Reading a nanobody interface on bacterial thioredoxin

The surface this nanobody covers on its target, bacterial thioredoxin, spans helices, loops and a stretch of strand, and it mixes acidic side chains with hydrophobic patches. All structures and binding outcomes here are computed predictions, not measurements.

Target sequence: MVQLTRENFDEEVTEAVGRVLVDFWGPGCGPCRVMESVLEAVAARHPEVKVAQLDVAEHPDIAWAFRIVSVPTLLLFRDGVPVGEIVGAVPASRVEKLLAAA

Starting nanobody sequence: EVQLVESGGGLVQAGGSLRLSCAASGFTVSSGSTYWYRQAPGKEREWVAAINRKGRTNYADSVKGRFTISRDNSKNTVYLQMNSLKPEDTAVYYCNVLYRASGGKYESYWGQGTQVTVSS

Co-folded model of the target and the binder:
């Protein structure tokens, strides 16, 4: 999975073609570890989707820019546009449904 | 200080046109991505259109073919041209700019909103 920073966010997300699934996570967050495992499975089944992570403790400015108020939060971008959101840890089937709707 | 000021909203008959402006000061609007959102009473905010740093545009399905986003760098302004307006386009329209400020931090700014009302 791609690790997002201030330096690569534009290239990896807002300027990317196709679907980018961004996991906003933080240290000390048990549900975030559950979501990471879910996303590893989703990434394996959907190689056409870029799956990326952003540590909100290291990059609170990016989290703030997207009004992320809790972790884990999953944002789906399509062609640089935020088109879907899941707050909280969810099973892979919910993530698959989000991807299918984009 | 950074400001985004929307203007151009108003009351218009169905089938009419309006052009919204999002004028930026305190930063260069082409250095980031600009998004238009709208929120109707009692509804969730929804995305409408976007233009990125490279000038690539995208539109929500509900407005494709009717709305056009553009950027005039000489005026530091992003526009939303809205044609063939329908009553369901009635909402407060907000612009949002995401950019990387000096010092390397990512910043997001929102305008105050401009009301668009489309009567039947």
């Amino acid at each position: 999975m791609v690790q997002l920073t201030r330096e690569n966010f534009d290239e990896e997300v807002t300027e990317a073609v196709g679907r980018v699934l961004v996991d906003f996570w933080g240290p000390g967050c048990g549900p975030c570890r559950v979501m990471e495992s879910v996303l590893e499975a989703v990434a394996a089944r959907h190689p056409e989707v870029k799956v990326a992570q952003l540590d909100v403790a290291e990059h609170p400015d990016i989290a703030w820019a997207f009004r992320i108020v809790s972790v884990p939060t999953l944002l789906l971008f399509r062609d640089g546009v935020p088109v879907g959101e899941i707050v909280g840890a969810v099973p892979a089937s919910r993530v698959e449904k989000l991807l299918a709707a984009a | 200080e950074v400001q985004l000021v929307e203007s151009g909203g108003g009351l218009v008959q169905a089938g009419g046109s309006l052009r919204l402006s999002c004028a930026a000061s305190g930063f260069t609007v082409s250095s980031g991505s600009t998004y238009w959102y709208r929120q109707a009473p009692g509804k969730e905010r929804e995305w409408v259109a976007a233009i990125n740093r490279k000038g690539r545009t995208n539109y929500a399905d509900s407005v494709k073919g009717r709305f056009t986003i553009s950027r005039d760098n000489s005026k530091n302004t992003v526009y939303l041209q809205m044609n063939s307006l329908k009553p369901e386009d009635t909402a407060v329209y907000y612009c949002n700019v995401l950019y990387r400020a000096s010092g390397g931090k990512y910043e997001s700014y929102w305008g105050q909103g401009t009301q668009v009302t489309v009567s039947s």

Residues are numbered sequentially along each chain, with no antibody numbering scheme. Every substitution is in the binder, mostly presented by its place in the loops CDR1, CDR2 and CDR3. Each candidate is made from, and compared with, the best design so far, called the parent.

Candidate 1. Q: What does K105Y in CDR3 do?
A: It is predicted to be tolerated, with about the same performance as the parent. Binder Lys105 rests against target Asp61, and tyrosine keeps that contact while also reaching target Arg6. The added contact brings no clear gain, and the starting design remains the parent.

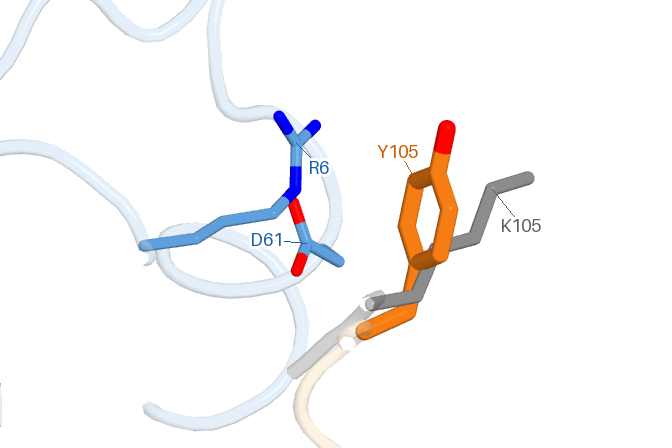
K105Y beside target Arg6 and Asp61, with the old side chain in gray, the new one in orange and target residues in blue. Dashes in these pictures mark polar contacts in a single prediction; only those that persist from model to model count as bonds in the text.

Candidate 2. Q: How do L98S and Y106N in CDR3 fare together?
A: The candidate is predicted to bind far worse and is dropped. In the parent, Leu98 lies against target Phe66, while Tyr106 covers target Phe9, Asp10, Asp61 and Ile62 and hydrogen-bonds to both aspartates. No reliable binding pose emerges. Small polar residues probably cannot fill the same space, though the two effects cannot be separated.

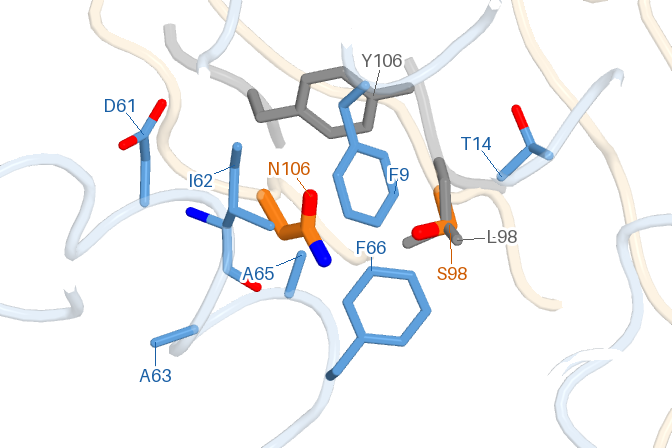
Y106N and L98S overlaid on the parent's pose, near target Phe9, Asp61, Ile62 and Phe66.

Candidate 3. Q: What follows from Y35S in CDR1 with R100W in CDR3?
A: The pair underperforms severely in silico and is discarded. Binder Tyr35 normally sits against target Val81 and Pro82 and hydrogen-bonds to the Gly80 backbone. Binder Arg100 touches target Arg6 and bonds to its backbone. The candidate cannot be placed with confidence, and either lost hydrophobic cover or the bulky tryptophan could be responsible.

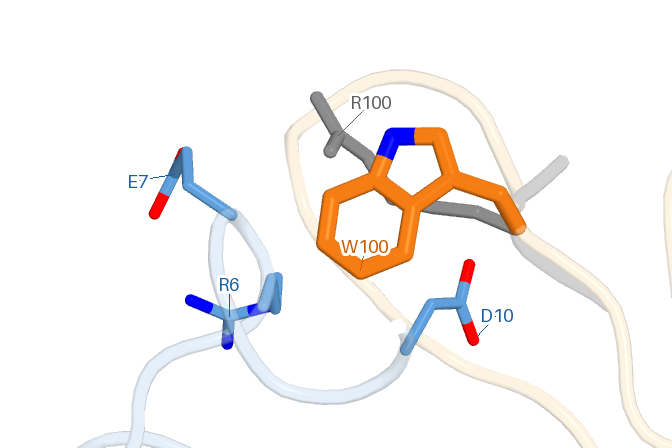
R100W overlaid on the parent's pose, near target Arg6, Glu7 and Asp10.

Candidate 4. Q: What is the effect of K54H and R56M in CDR2?
A: Together they are predicted to be highly damaging, so the parent stays. Binder Lys54 grazes target Glu15, and binder Arg56 leans on target Asp79. The new contacts are unknown because the pose is uncertain, but removing positive charge beside these acidic residues is a plausible cause.

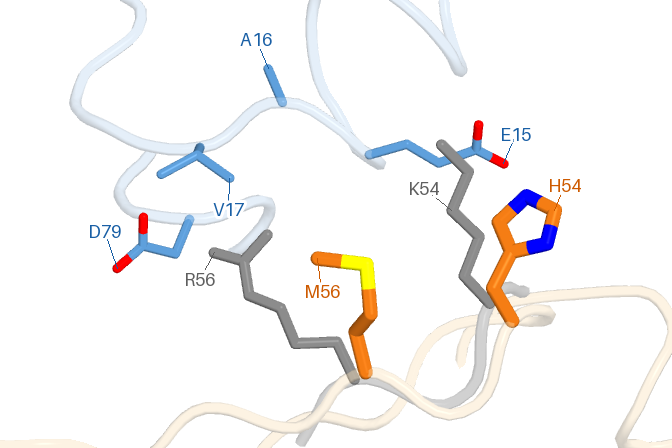
R56M and K54H with target Glu15, Ala16, Val17 and Asp79.

Candidate 5. Q: How does a candidate with G104R and S108N in CDR3 compare?
A: It is predicted to bind worse and is not kept. Binder Arg104, like the glycine, only brushes target Arg6 and Asp61. Binder Asn108 preserves serine's contact and backbone hydrogen bond with target Ala65. Elsewhere, binder Tyr35 loses target Pro82 and binder Lys105 loses target Asp61, suggesting a small shift in fit that cannot be assigned to either substitution.

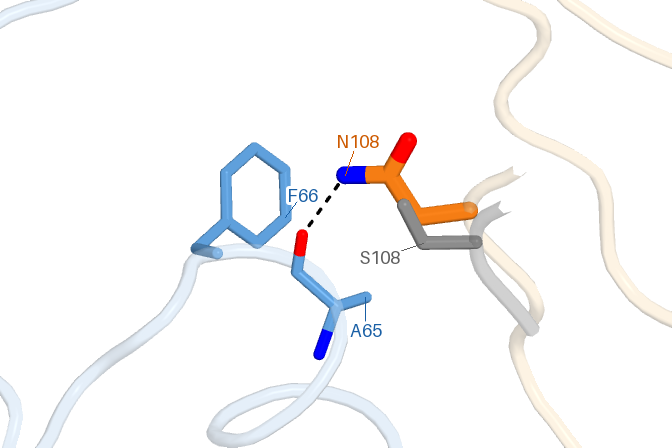
S108N next to target Ala65 and Phe66.

Candidate 6. Q: What happens with Y35K alone in CDR1?
A: Predicted binding is far worse, and the substitution is rejected. The parent's ring lies on target Val81 and Pro82, whereas the lysine version finds no dependable pose. The likely reason is that a charged group is costly to bury against this hydrophobic patch.

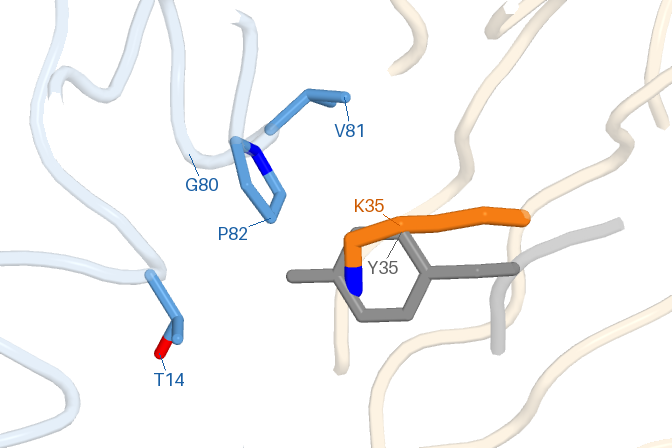
Y35K with target Thr14, Gly80, Val81 and Pro82.

Candidate 7. Q: What comes of combining S33G in CDR1 with R100S in CDR3?
A: This candidate underperforms by a wide margin in silico and is set aside. Binder Ser33 hardly meets target Thr14, but binder Arg100 has both packing and a backbone hydrogen bond at target Arg6. The resulting pose is unresolved. Serine probably lacks arginine's reach, although glycine may also loosen CDR1.

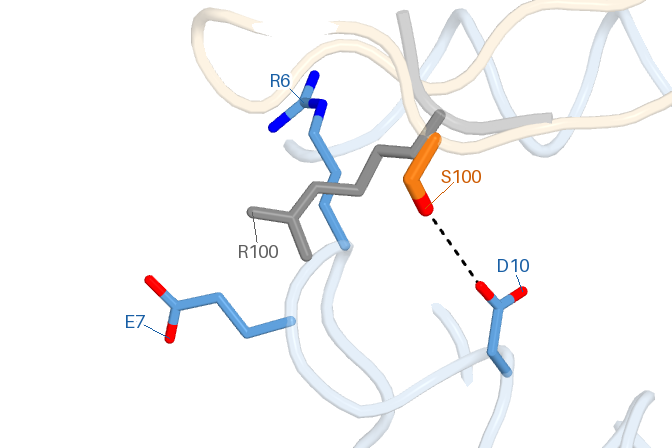
R100S near target Arg6, Glu7 and Asp10.

Candidate 8. Q: How does K105Y fare when joined by S108M in CDR3?
A: The pair is predicted to be tolerated, without displacing the parent. Binder Tyr105 touches target Asp61, as lysine does. Binder Met108 gives up serine's hydrogen bond to the target Ala65 backbone but lies against both Ala65 and Phe66, while binder Tyr35 slips off target Pro82. Gains and losses appear to cancel.

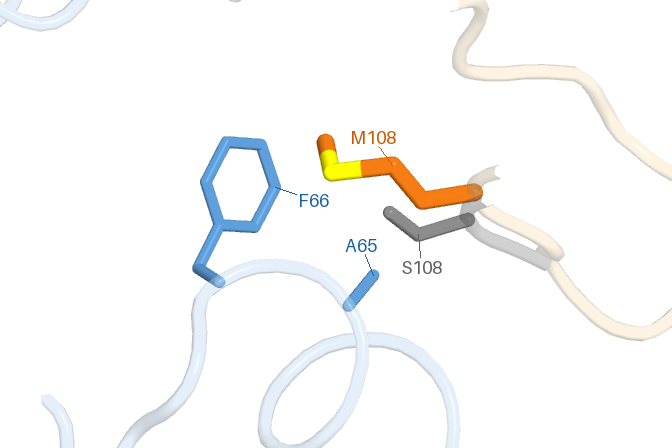
S108M beside target Ala65 and Phe66.

Candidate 9. Q: What do S33T in CDR1 and Y106P in CDR3 produce?
A: They produce a candidate predicted to bind much worse, which goes no further. No trustworthy pose is found. Binder Ser33 only skims target Thr14, so suspicion falls on the proline. It removes the ring covering target Phe9 and Ile62 and the hydroxyl suited to bonding with target Asp10, and it constrains the backbone that bonds to target Asp61.

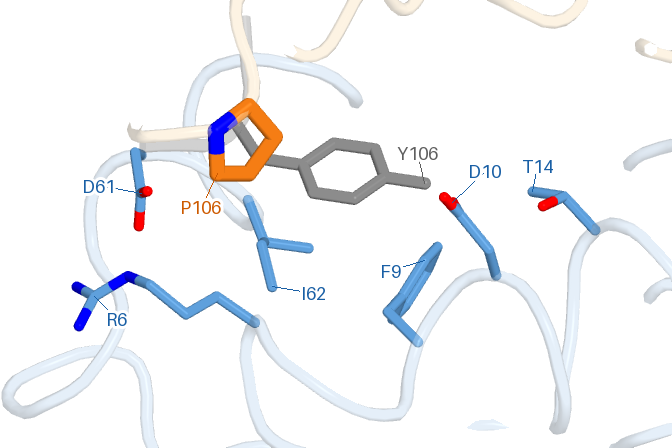
Y106P among target Arg6, Phe9, Asp10, Asp61 and Ile62.

Candidate 10. Q: What does R53W in CDR2 do on its own?
A: It is predicted to be severely damaging and is not adopted. Binder Arg53 lies against target Asp10 and forms salt bridges with Asp10 and Glu15. Tryptophan is large but uncharged, and the modelled complex becomes unreliable. This acidic spot appears to need a positive partner.

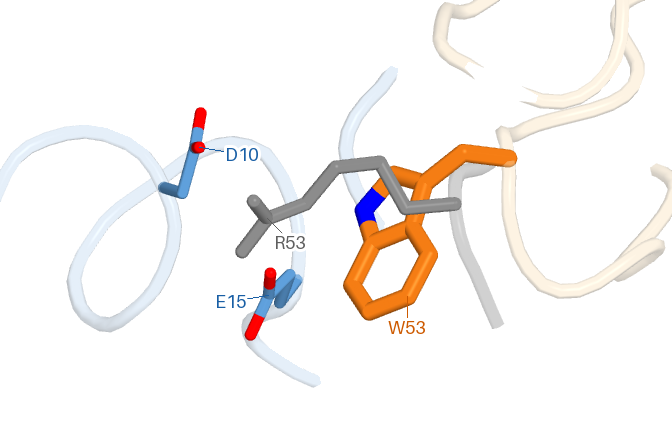
R53W facing target Asp10 and Glu15.

Candidate 11. Q: How do N58D in CDR2 and G104E in CDR3 perform?
A: In silico they underperform heavily, leaving the parent in place. Binder Asn58 touches target Val81 and hydrogen-bonds to the Asp79 backbone, while binder Gly104 sits at the edge of target Arg6 and Asp61. No convincing pose remains. Each substitution puts negative charge near a target aspartate, so repulsion at either site could explain it.

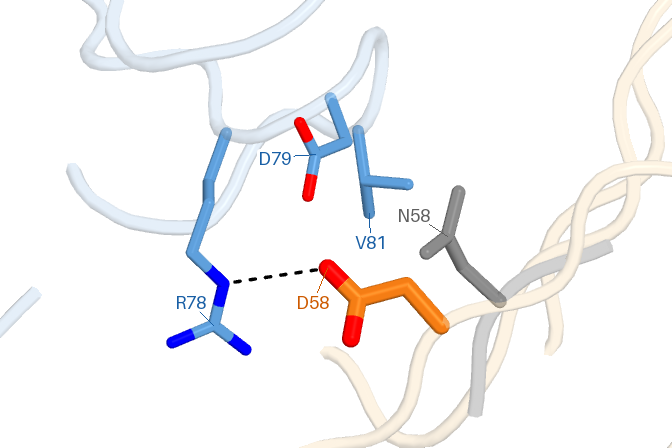
N58D with target Arg78, Asp79 and Val81.

Candidate 12. Q: What is the result of K105A with Y106N in CDR3?
A: The candidate is predicted to bind far worse and is abandoned. Its placement is uncertain once binder Lys105, which touches target Asp61, and binder Tyr106, which spans the Phe9 and Ile62 patch, are both shortened. Every candidate lacking Tyr106 has suffered similarly, which implicates that residue, although each carries a second substitution.

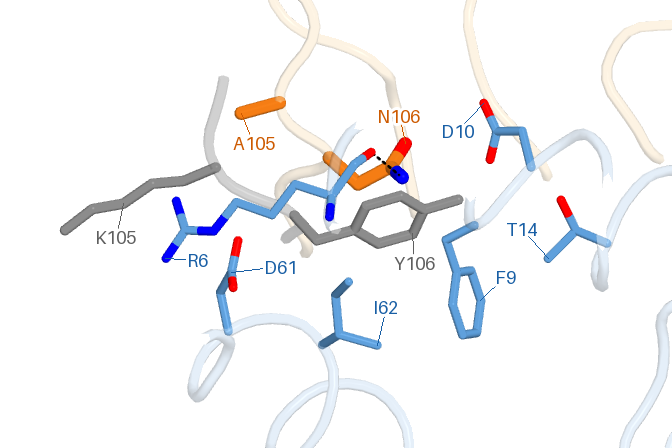
Y106N and K105A near target Arg6, Phe9, Asp10, Asp61 and Ile62.

Candidate 13. Q: What about R53Y together with N58D in CDR2?
A: The combination is predicted to be very damaging and is not carried forward. Tyrosine cannot reproduce the salt bridges from binder Arg53 to target Asp10 and Glu15, and binder Asp58 again brings an acid toward target Asp79. No pose is well supported. Both changes make CDR2 less positive, which probably suits this surface poorly.

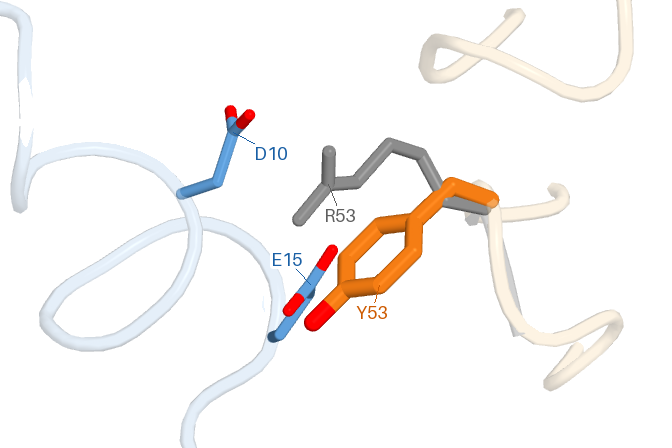
R53Y overlaid on the parent's pose, beside target Asp10 and Glu15.

Candidate 14. Q: How do Y35F in CDR1 and L98I in CDR3 compare with the parent?
A: They are predicted to be tolerated, roughly matching the parent, which stays. Binder Phe35 keeps target Val81 and Pro82 covered but has no hydroxyl to bond with the Gly80 backbone. Binder Ile98 retains target Phe66 and adds Ala65. The hydrogen bond from position 35 therefore looks dispensable when hydrophobic contact is preserved.

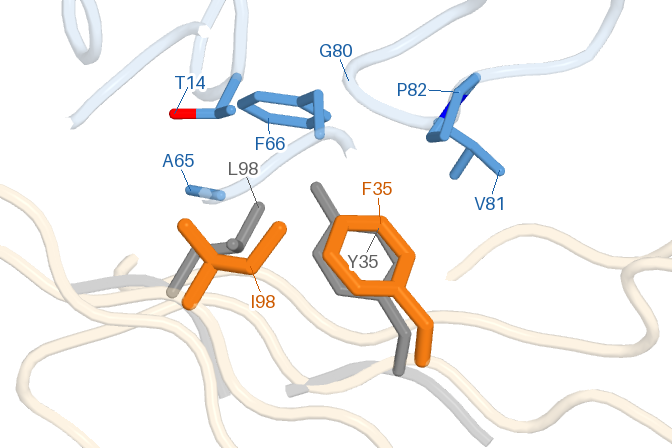
Y35F and L98I with target Ala65, Phe66, Gly80, Val81 and Pro82.

Candidate 15. Q: What happens when N58T in CDR2 accompanies L98N in CDR3?
A: The candidate outperforms the parent in silico and replaces it. Binder Thr58 keeps the target Val81 contact and the Asp79 backbone hydrogen bond, while binder Asn98 only grazes target Ala65 and Phe66, losing leucine's firmer contact with Phe66. Binder Arg56 now meets target Val17, and binder Tyr106 meets target Ala65. A subtle reseating may help, but neither substitution can be credited alone.

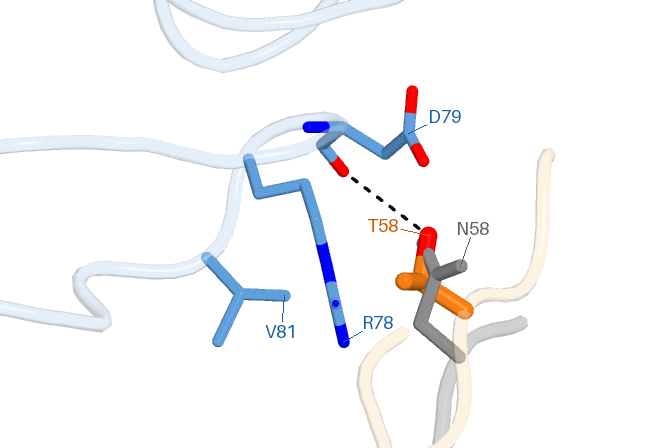
N58T beside target Arg78, Asp79 and Val81.

Candidate 16. Q: What do N98F and K105Y in CDR3 do to this parent?
A: They are predicted to be advantageous, and both are kept. Where asparagine scarcely reaches, binder Phe98 nestles against target Phe9, Thr14, Ala65 and Phe66. Binder Tyr105 turns a faint contact with target Asp61 into packing against Arg6 and Asp61. Binder Arg100 and Tyr106 gain hydrogen bonds to the target Arg6 backbone, though Tyr106 no longer packs against Asp61. Binder Arg56 trades its contact and salt bridge with target Asp79 for a bond to the Glu15 backbone. Since K105Y alone is neutral in the starting design, filling the hydrophobic pocket is the likelier cause, though it is not isolated.

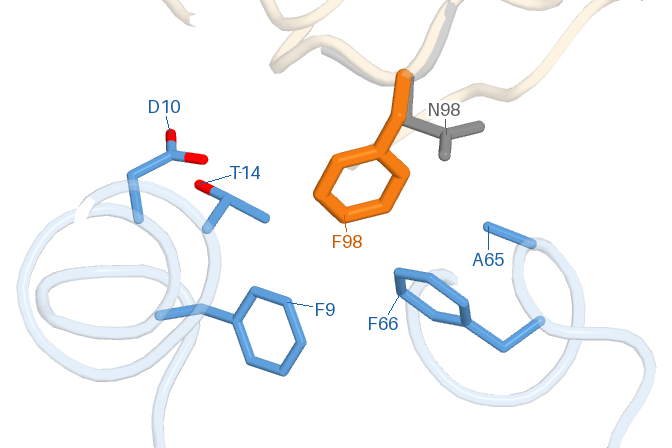
N98F among target Phe9, Asp10, Thr14, Ala65 and Phe66.

Candidate 17. Q: What does S33T in CDR1 do by itself?
A: This candidate is predicted to bind better and becomes the parent. Serine and threonine both make only glancing contact with target Thr14, so the contacts do not explain the gain. The result does support the inference that proline is the problem in candidate 9.

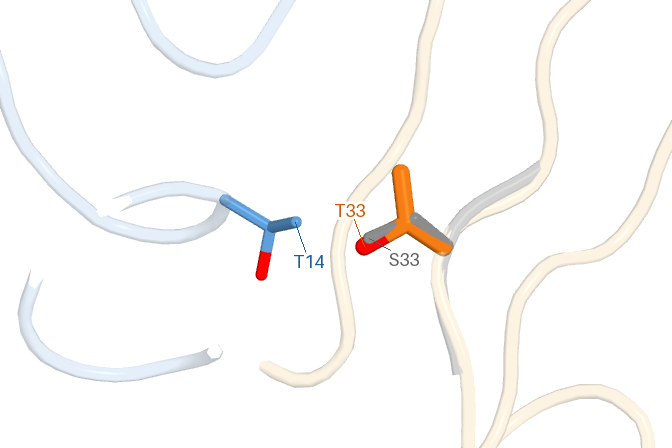
S33T near target Thr14.

Candidate 18. Q: How does S108M in CDR3 fare alone?
A: It is predicted to be tolerated, with essentially no change, so serine stays. In this parent, binder Ser108 simply rests on target Ala65, and methionine extends the contact to Phe66. As in candidate 8, the extra hydrophobic reach brings no evident benefit.

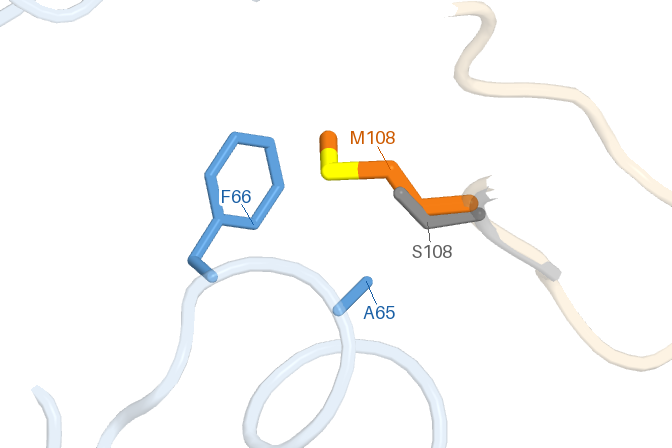
S108M with target Ala65 and Phe66.

Candidate 19. Q: What is the effect of Y35I in CDR1?
A: It outperforms the parent in silico and is retained. Binder Ile35 still touches target Val81 but loses Pro82 and the Gly80 backbone hydrogen bond. Binder framework residue Trp47 gains target Val83, and binder Thr58 moves its packing from target Val81 to Asp79. A smaller hydrophobic side chain may let the neighbouring residues settle more comfortably against the strand.

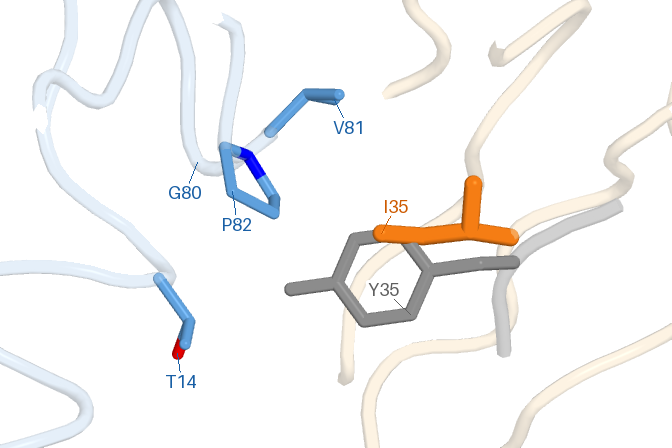
Y35I with target Thr14, Gly80, Val81 and Pro82.

Candidate 19 is the best design overall. It carries S33T, Y35I, N58T, L98F and K105Y relative to the start, has a confidently modelled interface and is predicted to bind far better than the starting nanobody.

Final nanobody sequence: EVQLVESGGGLVQAGGSLRLSCAASGFTVSSGTTIWYRQAPGKEREWVAAINRKGRTTYADSVKGRFTISRDNSKNTVYLQMNSLKPEDTAVYYCNVFYRASGGYYESYWGQGTQVTVSS

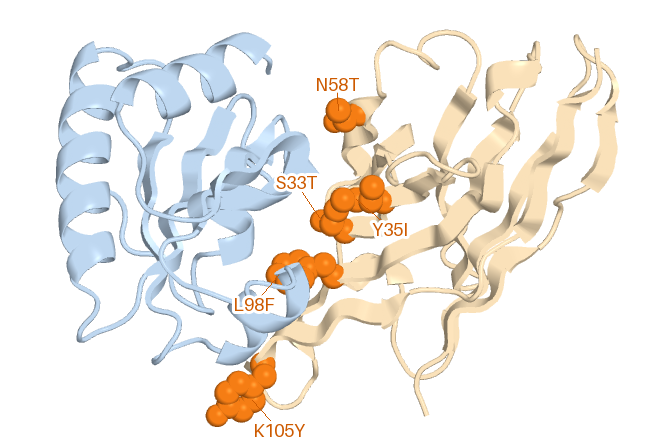
The whole final complex, with the target in pale blue, the binder in pale orange and side chains that differ from the start as orange spheres.

What does this target want from a binder? The predictions favor aromatic side chains against its helices. Binder Phe98 fills the pocket formed by target Phe9, Thr14, Ala65 and Phe66. Binder Tyr106 covers target Arg6, Phe9, Asp10 and Ile62 and hydrogen-bonds to Arg6, Asp10 and Asp61. On the strand, they favor a hydrophobic residue at binder position 35, best of all isoleucine, against target Val81, with binder Trp47 on Val81 and Val83.

They also favor positive charge opposite the target's acids. In the final model, binder Arg53 pairs with target Asp10 and Glu15, binder Lys54 with Glu15, binder Arg56 with Asp79 and binder Arg100 with Glu7. Only Arg53 is tested alone. Threonine suits binder position 33 and, less certainly, 58, while positions 105 and 108 allow some variety.

The predictions argue against lysine at binder position 35 and against removing the charge at 53. On the evidence of paired substitutions, they also discourage replacing Tyr106, stripping the other positive charges named above, or adding acids near target Asp61 and Asp79. Additional contacts alone do not guarantee better predicted binding: side chains need to match the shape and charge of the surface they face.